# Side-chain edits at the interface of a minibinder and a bacterial ferredoxin

An exposed methionine marked the binding site on the target, a bacterial ferredoxin. It lay on a helix beside small nonpolar residues, near a charged patch containing a tryptophan. The binder, 63 residues long, met this surface with two helices.

Target sequence: MAIDISLCVGCAACAVACKMENEVPPGVFNLWIREREVGVYPDLLVEFRPEQCLHCKNPPCVPVCPTGASYQTQDGLVLVDPKKCIACGACIAACPYDARYLHPAGYVSKCTFCAHRLEKGWLPACVETCPTGCRAFGDLDDPESPVSQALKAADRVDVLRPEQGTRPKLFYLNAPSKRGLTRESEVRHD

Starting binder sequence: MSKEELFQKYEYKAYEKFKKDYKEVDKKYGKNEKKRRKKKIKLIFKYRRRIYRIRRLKRRLLR

Computed backbone of the complex, before any changes:
Amino acid sequence: MAIDISLCVGCAACAVACKMENEVPPGVFNLWIREREVGVYPDLLVEFRPEQCLHCKNPPCVPVCPTGASYQTQDGLVLVDPKKCIACGACIAACPYDARYLHPAGYVSKCTFCAHRLEKGWLPACVETCPTGCRAFGDLDDPESPVSQALKAADRVDVLRPEQGTRPKLFYLNAPSKRGLTRESEVRHD
Amino acid sequence: MSKEELFQKYEYKAYEKFKKDYKEVDKKYGKNEKKRRKKKIKLIFKYRRRIYRIRRLKRRLLR
């Protein structure tokens, strides 16, 4: 998935859609909006960065699972089997992005890239409902896919915490060149 | 019932109505991607406006 944050207006349609599509209980979240004030006064701007599980190529949350409940598919999705999960929290602690939570039903849950929608040939709910079209999704190995085309066209491509070696499969495009974080908050939408 | 519990009830009613309406969009417009997208976006912003109004009223009354 690629998110062009130069096009994100912080409307949170993606976060609300994720709640409805995935029946995410109140108080826990697959997706949230990070609001960042960047630059140097008076040249400030607000950057909106949607955050969710990055479905890493090298997911630290998989090898720490004692039951195999936390696993990676052949398609590169990182998923949790709730029937195998013993709620030990090892995968929550291992994730550098805080993308996992304890579901009230007694298992660990997270963003799935809407695997149930992908099986129907549909886009993830967060992609479908973005009003500015800032989200591109598809097969990274297909150069004609919307995600591959978005990556090729971007002026700048970033991943969260690249030093962690997780190799995220969610990319942030066209972040403003201004440096300096003056203010930051995380907005969660129930 | 306290005022805080009353506002929680209003938010929950709004959430449950939105959840029902949102889930029906795929059933009604299943193969029509453009109509699904348009309807889902409309429902999301309607819900967010309703929640904003409830929370604004709560803040005003609680000062």

Binding was never measured; all structures and outcomes were computed predictions.

Initially, the binder's first helix covered target M20 and reached toward W122, while its second ran from target E128 across T129 to V16. Each mutant was made from, and compared with, the baseline, meaning the best design up to that point.

## 1. F18Q, Y22W, K23Q and K40L

The predicted change in binding was a large decrease. Binder F18 and Y22 had covered target M20, while K23 and K40 had formed salt bridges with target E23 and E128, respectively. The mutant could not be placed reliably, although polar glutamine may have suited the nonpolar patch poorly.

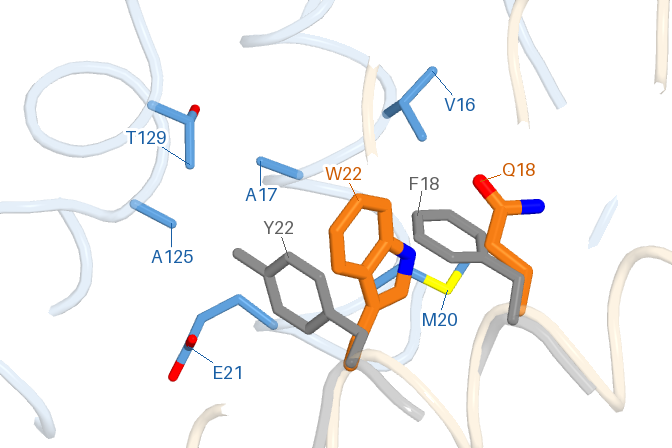
Y22W and F18Q are overlaid on the baseline pose near target V16 and M20, with old side chains gray, new ones orange and target residues blue. Here and below, any dashes link polar atoms that lie close in one sampled model; the discussion ignores those that don't recur across predictions.

## 2. F18Y, K40R and R48E

This mutant was predicted to reduce affinity sharply. Binder R48 had hydrogen-bonded to the backbone of target C11, and glutamate cannot replace arginine as a donor. Without a dependable pose, that explanation remained tentative.

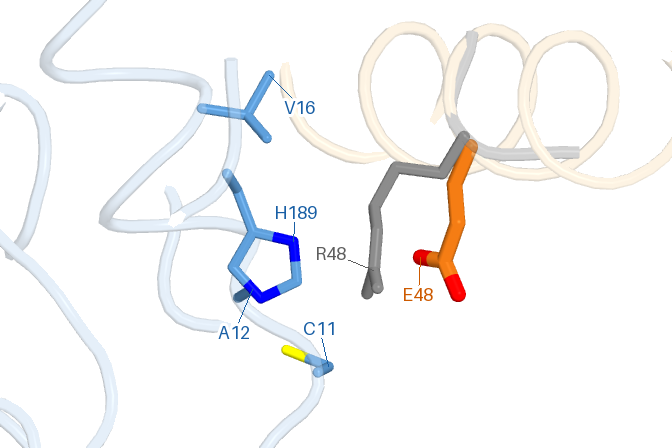
R48E is overlaid on the baseline pose near target C11 and V16.

## 3. F18I, D26L and R37A

When these edits were introduced, the modelled complex was far weaker and its geometry uncertain. Binder R37 had hydrogen-bonded to the target backbone at E128, C130 and P131. Alanine cannot make those bonds, which plausibly contributed.

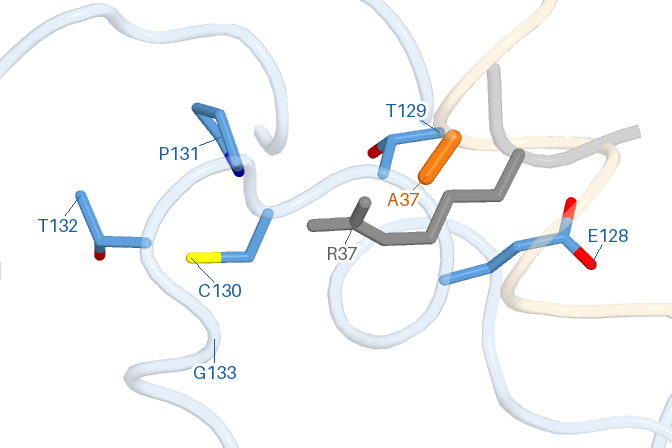
R37A is overlaid on the baseline pose near target E128, C130 and P131.

## 4. Y22S, R36Y, Y47L and R48M

Predicted binding trailed the baseline badly, and no reliable pose emerged. The edits removed binder rings that had rested on target M20 and V16, along with the charge paired with target E128, so several losses may have combined.

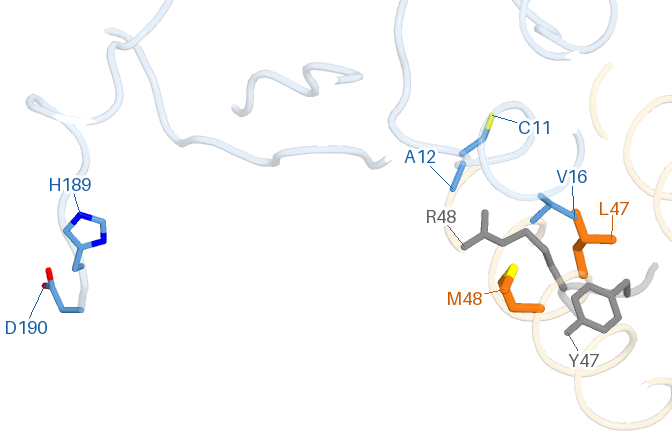
R48M and Y47L are shown near target C11, V16 and D190.

## 5. E33Q, K40L and R48M

Computed binding increased, and this mutant became the baseline. On the binder's second helix, L40 still contacted target T129, giving up the salt bridge to E128 but also the repulsion from R117. Binder M48 retained target V16 without the bond to C11, and Q33 remained peripheral.

Elsewhere, binder Y22 gained a hydrogen bond to target E21, and the binder's G30 backbone gained one to target W122. Nonpolar packing may have suited these sites better than charge, though no edit was tested alone.

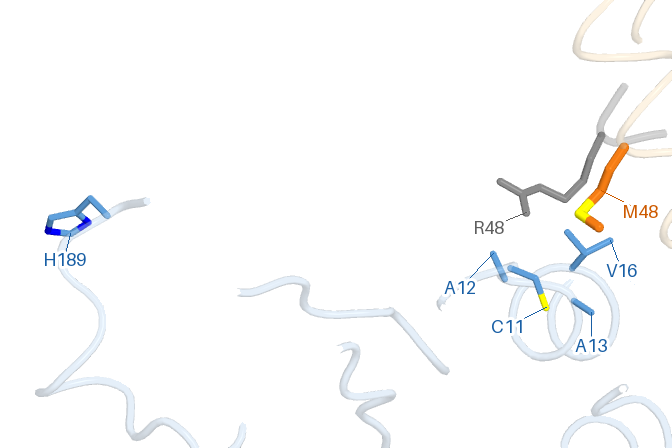
R48M is shown near target C11 and V16.

## 6. D26W, R36M and Y47I

The combination was modelled as strongly affinity-reducing, with no trustworthy placement. Binder D26 and R36 had both touched target W122 and paired with R117 and E128, respectively. Losing those salt bridges while adding a bulky ring may have disrupted this patch.

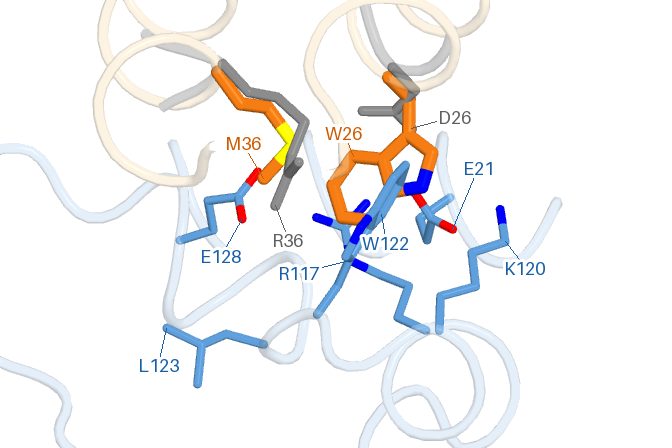
D26W and R36M are overlaid on the baseline pose near target R117, W122 and E128.

## 7. Y22R, D26H and R36K

With these edits, the predicted complex was much weaker. Binder Y22 had combined packing against target M20 with a hydrogen bond to E21. The new pose was unresolved, but adding positive charge and removing an acid near target R117 could have been costly.

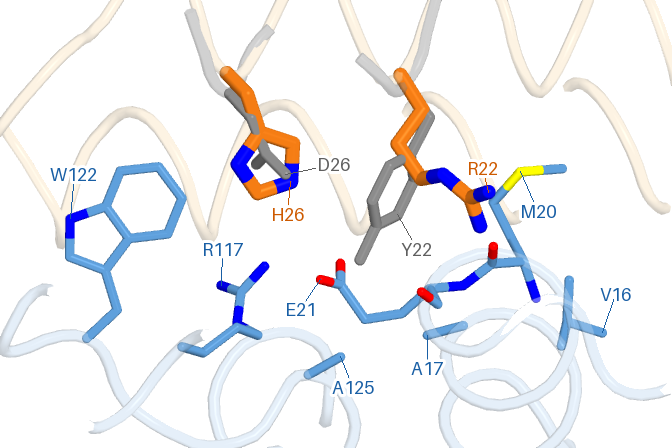
Y22R and D26H are overlaid on the baseline pose near target M20, E21 and R117.

## 8. F18M

Predicted binding surpassed the baseline, and the edit was carried forward. Binder M18 kept contact with target M20 but left V16. Nearby, binder Y15 gained packing against target K19 and P26 and a hydrogen bond to the V24 backbone. The flexible methionine may have let the first helix settle differently, outweighing the loss of contact between binder I41 and target P131.

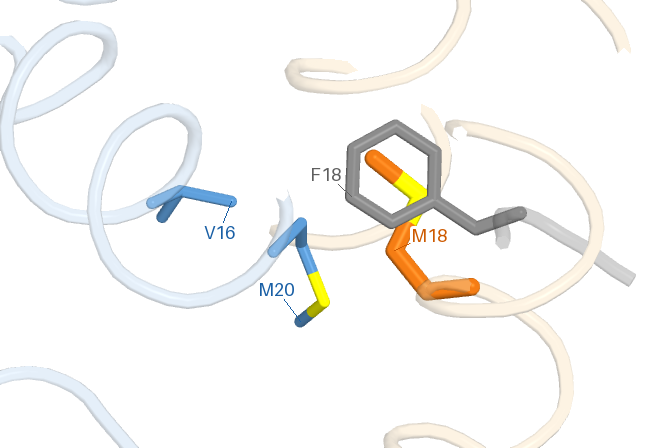
F18M is shown beside target V16 and M20.

## 9. Y15T, Y22K, D26H and G30L

The computed effect was a steep fall in binding, without a credible pose. The binder lost aromatic contacts with target M20. Replacing its loop glycine may also have strained the backbone that bonded to target W122.

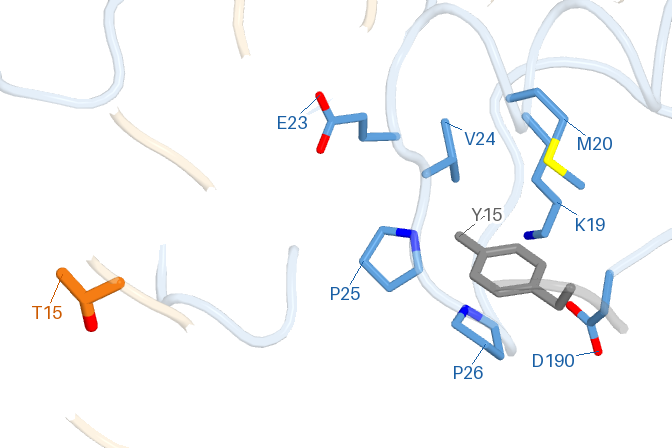
Y15T is overlaid on the baseline pose near target M20, V24 and P26.

## 10. I44V

This edit was predicted to lower affinity greatly. Valine, one carbon smaller, still met target A13, V16 and A17 but no longer reached T129, and binder M48 lost target A12. In this background, the smaller side chain apparently left the interface underfilled.

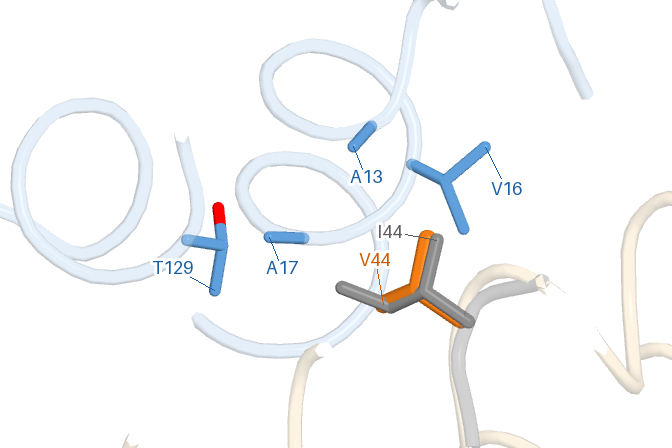
I44V is shown among target A13, V16, A17 and T129.

## 11. Y10L, M18F, D26L and I44V

Once these edits were made, the modelled complex was tighter, and it became the baseline. Binder L26 stayed against target W122, shedding both the salt bridge to R117 and the repulsion from E21 and E128. The restored F18 regained target V16, although binder Y15 lost its added contacts. L10 had no consistent target partner.

Binder V44 touched only target A13 and V16, but binder R36, I41 and M48 gained packing on target E128, P131 and A13, respectively. The valine that had been costly alone was therefore tolerated here. Relief of repulsion at position 26 was a plausible reason, but that edit was not isolated.

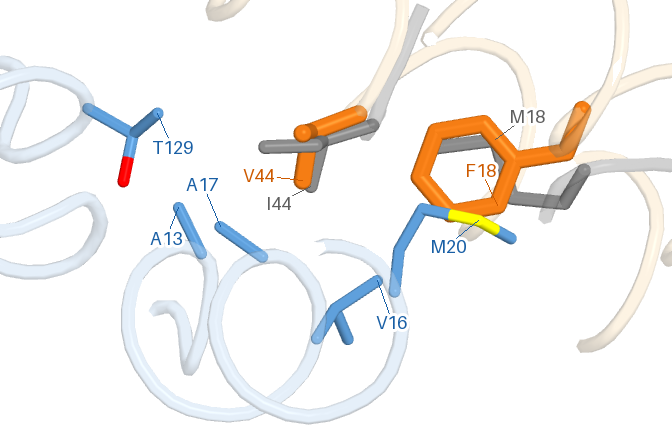
I44V and M18F are shown near target A13, V16 and M20.

## 12. K19F, Y22T and F45W

Expected binding fell far behind the baseline, and the pose was uncertain. Threonine was probably too short to reproduce the bond from binder Y22 to target E21. Tryptophan may have crowded target C11, A13 and P131, where binder F45 had fitted.

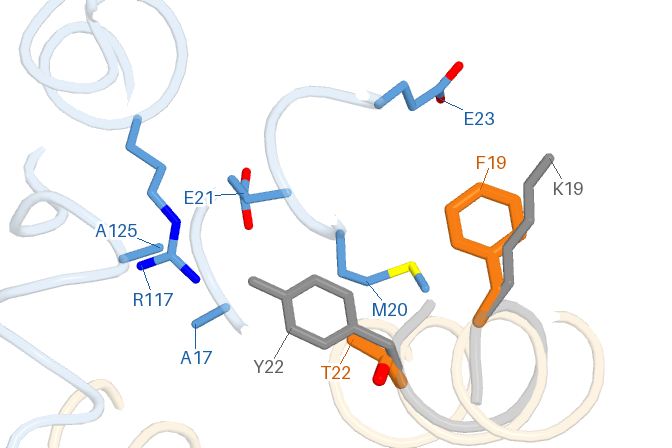
Y22T and K19F are overlaid on the baseline pose near target M20 and E21.

## 13. F18Y, I41G and F45Y

The prediction was a large loss of binding, with no settled arrangement. Glycine removed the side chain covering target T129 and P131 and may have loosened the second helix. Both tyrosines added hydroxyls at largely nonpolar contacts.

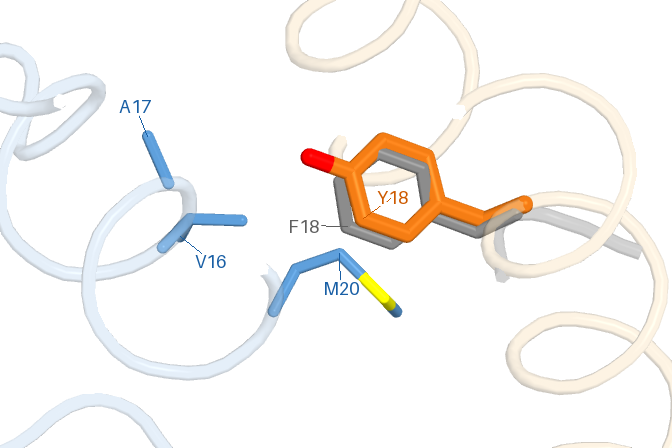
F18Y is overlaid on the baseline pose near target V16, A17 and M20.

## 14. R37K, L40V, F45L and Y47F

These edits were computed to reduce affinity severely. Binder K37 kept the hydrogen bond to the target's C130 backbone but lost that to E128. V40 only grazed target T129 and L45 had no lasting contact, while F47 retained target V16. Binder L26 and G30 also disengaged from target W122. Conservative edits thus seemed to add up to insufficient reach.

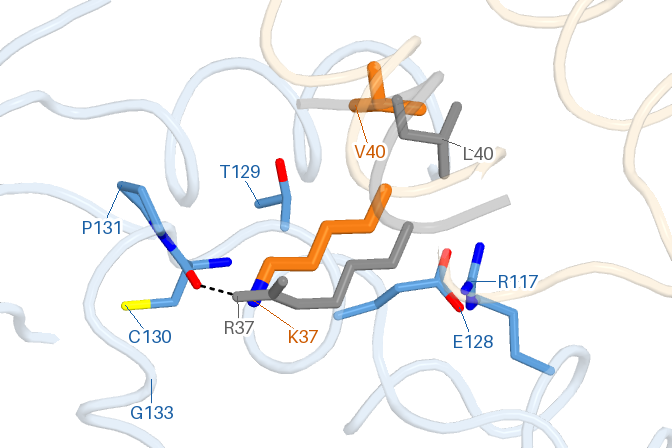
R37K and L40V are shown near target E128, T129 and C130.

## 15. G30Y, Q33K, L40N and M48W

With this set in place, the predicted complex was far weaker and could not be positioned with confidence. Possible causes included losing the loop glycine beside target W122, placing a polar amide against T129, and adding bulk near A13 and V16.

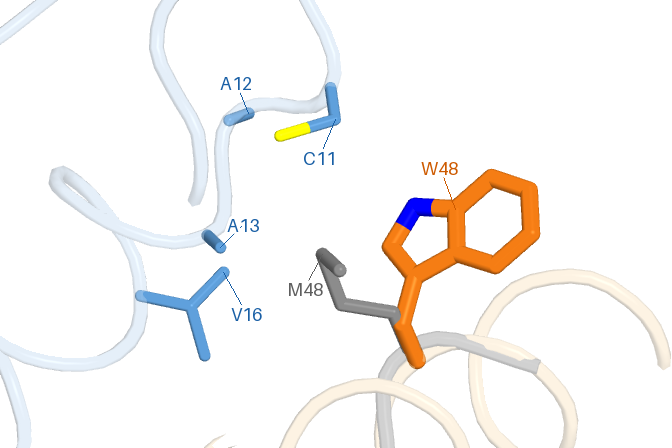
M48W is overlaid on the baseline pose near target A13 and V16.

## 16. K23F, R37G and L40Q

Modelled binding lagged far behind the baseline. Binder F23 gained contact with target M20, but G37 lost the bonds to the target backbone and Q40 merely brushed T129. The losses on the second helix apparently outweighed the new packing.

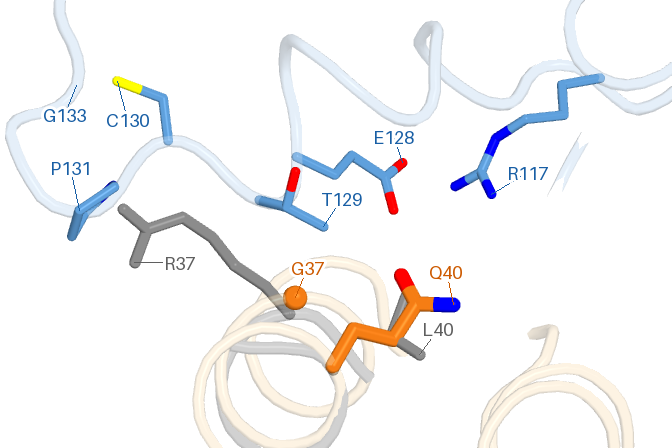
R37G and L40Q are shown near target E128, T129 and C130.

## 17. Y22K, K23L and I41D

Predicted binding dropped greatly, leaving the pose undetermined. The binder lost the tyrosine spanning target M20 and E21. Aspartate also replaced a hydrophobic contact with target T129 and P131, where burying a charge would probably be unfavorable.

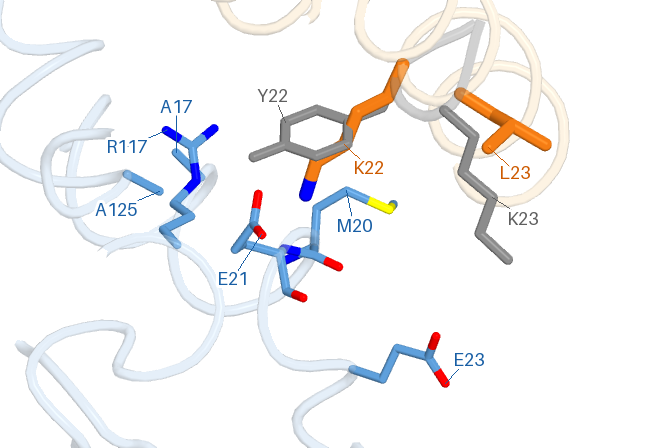
Y22K and K23L are overlaid on the baseline pose near target M20, E21 and E23.

## 18. Y15R, F18L, L26M and L40Y

This mutant was predicted to be strongly affinity-reducing. It removed binder rings from target M20 and enlarged the side chain facing T129. Poorer packing was plausible, but no reliable complex was available to show it.

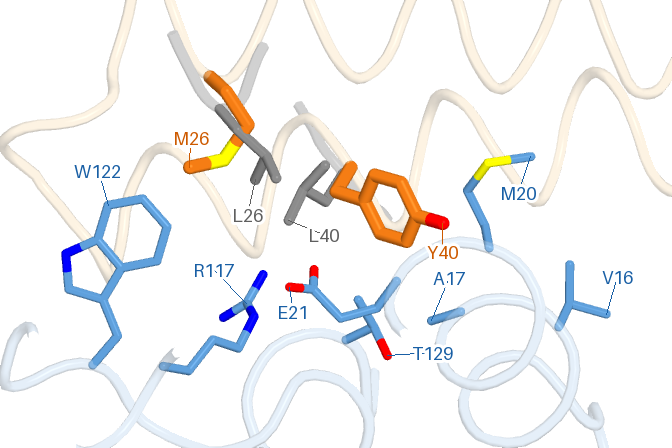
L40Y and L26M are overlaid on the baseline pose near target W122 and T129.

## The resulting design and the target's preferences

Mutant 11 was the best design overall, with far better predicted binding than the start and a confidently modelled interface. It carried Y10L, D26L, E33Q, K40L, I44V and R48M, with position 18 restored to phenylalanine.

Final binder sequence: MSKEELFQKLEYKAYEKFKKDYKEVLKKYGKNQKKRRKKLIKLVFKYMRRIYRIRRLKRRLLR

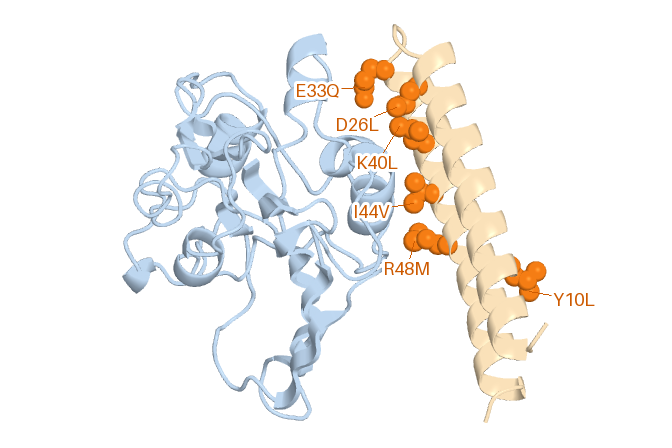
The final complex is shown with the target pale blue, the binder pale orange and side chains differing from the start as orange spheres.

The predictions favored nonpolar coverage of the target's A13, V16 and M20 surface. Binder Y15, F18, K19 and Y22 surrounded M20, with methionine also serving at position 18, while V44, F45, Y47 and M48 covered the adjoining patch. Binder L40 and I41 extended this packing over target T129 and P131. Near the target's mixed charges, the favored combinations had leucine at binder positions 26 and 40.

The favored polar contacts were specific: binder Y22 to target E21, R36 to target E128, R37 to the target backbone, and the G30 backbone to target W122. The predictions argued against removing these groups, putting polar residues at binder position 41, or shortening position 44 without accompanying changes. Because most edits came in groups, these preferences applied more securely to combinations than to individual residues.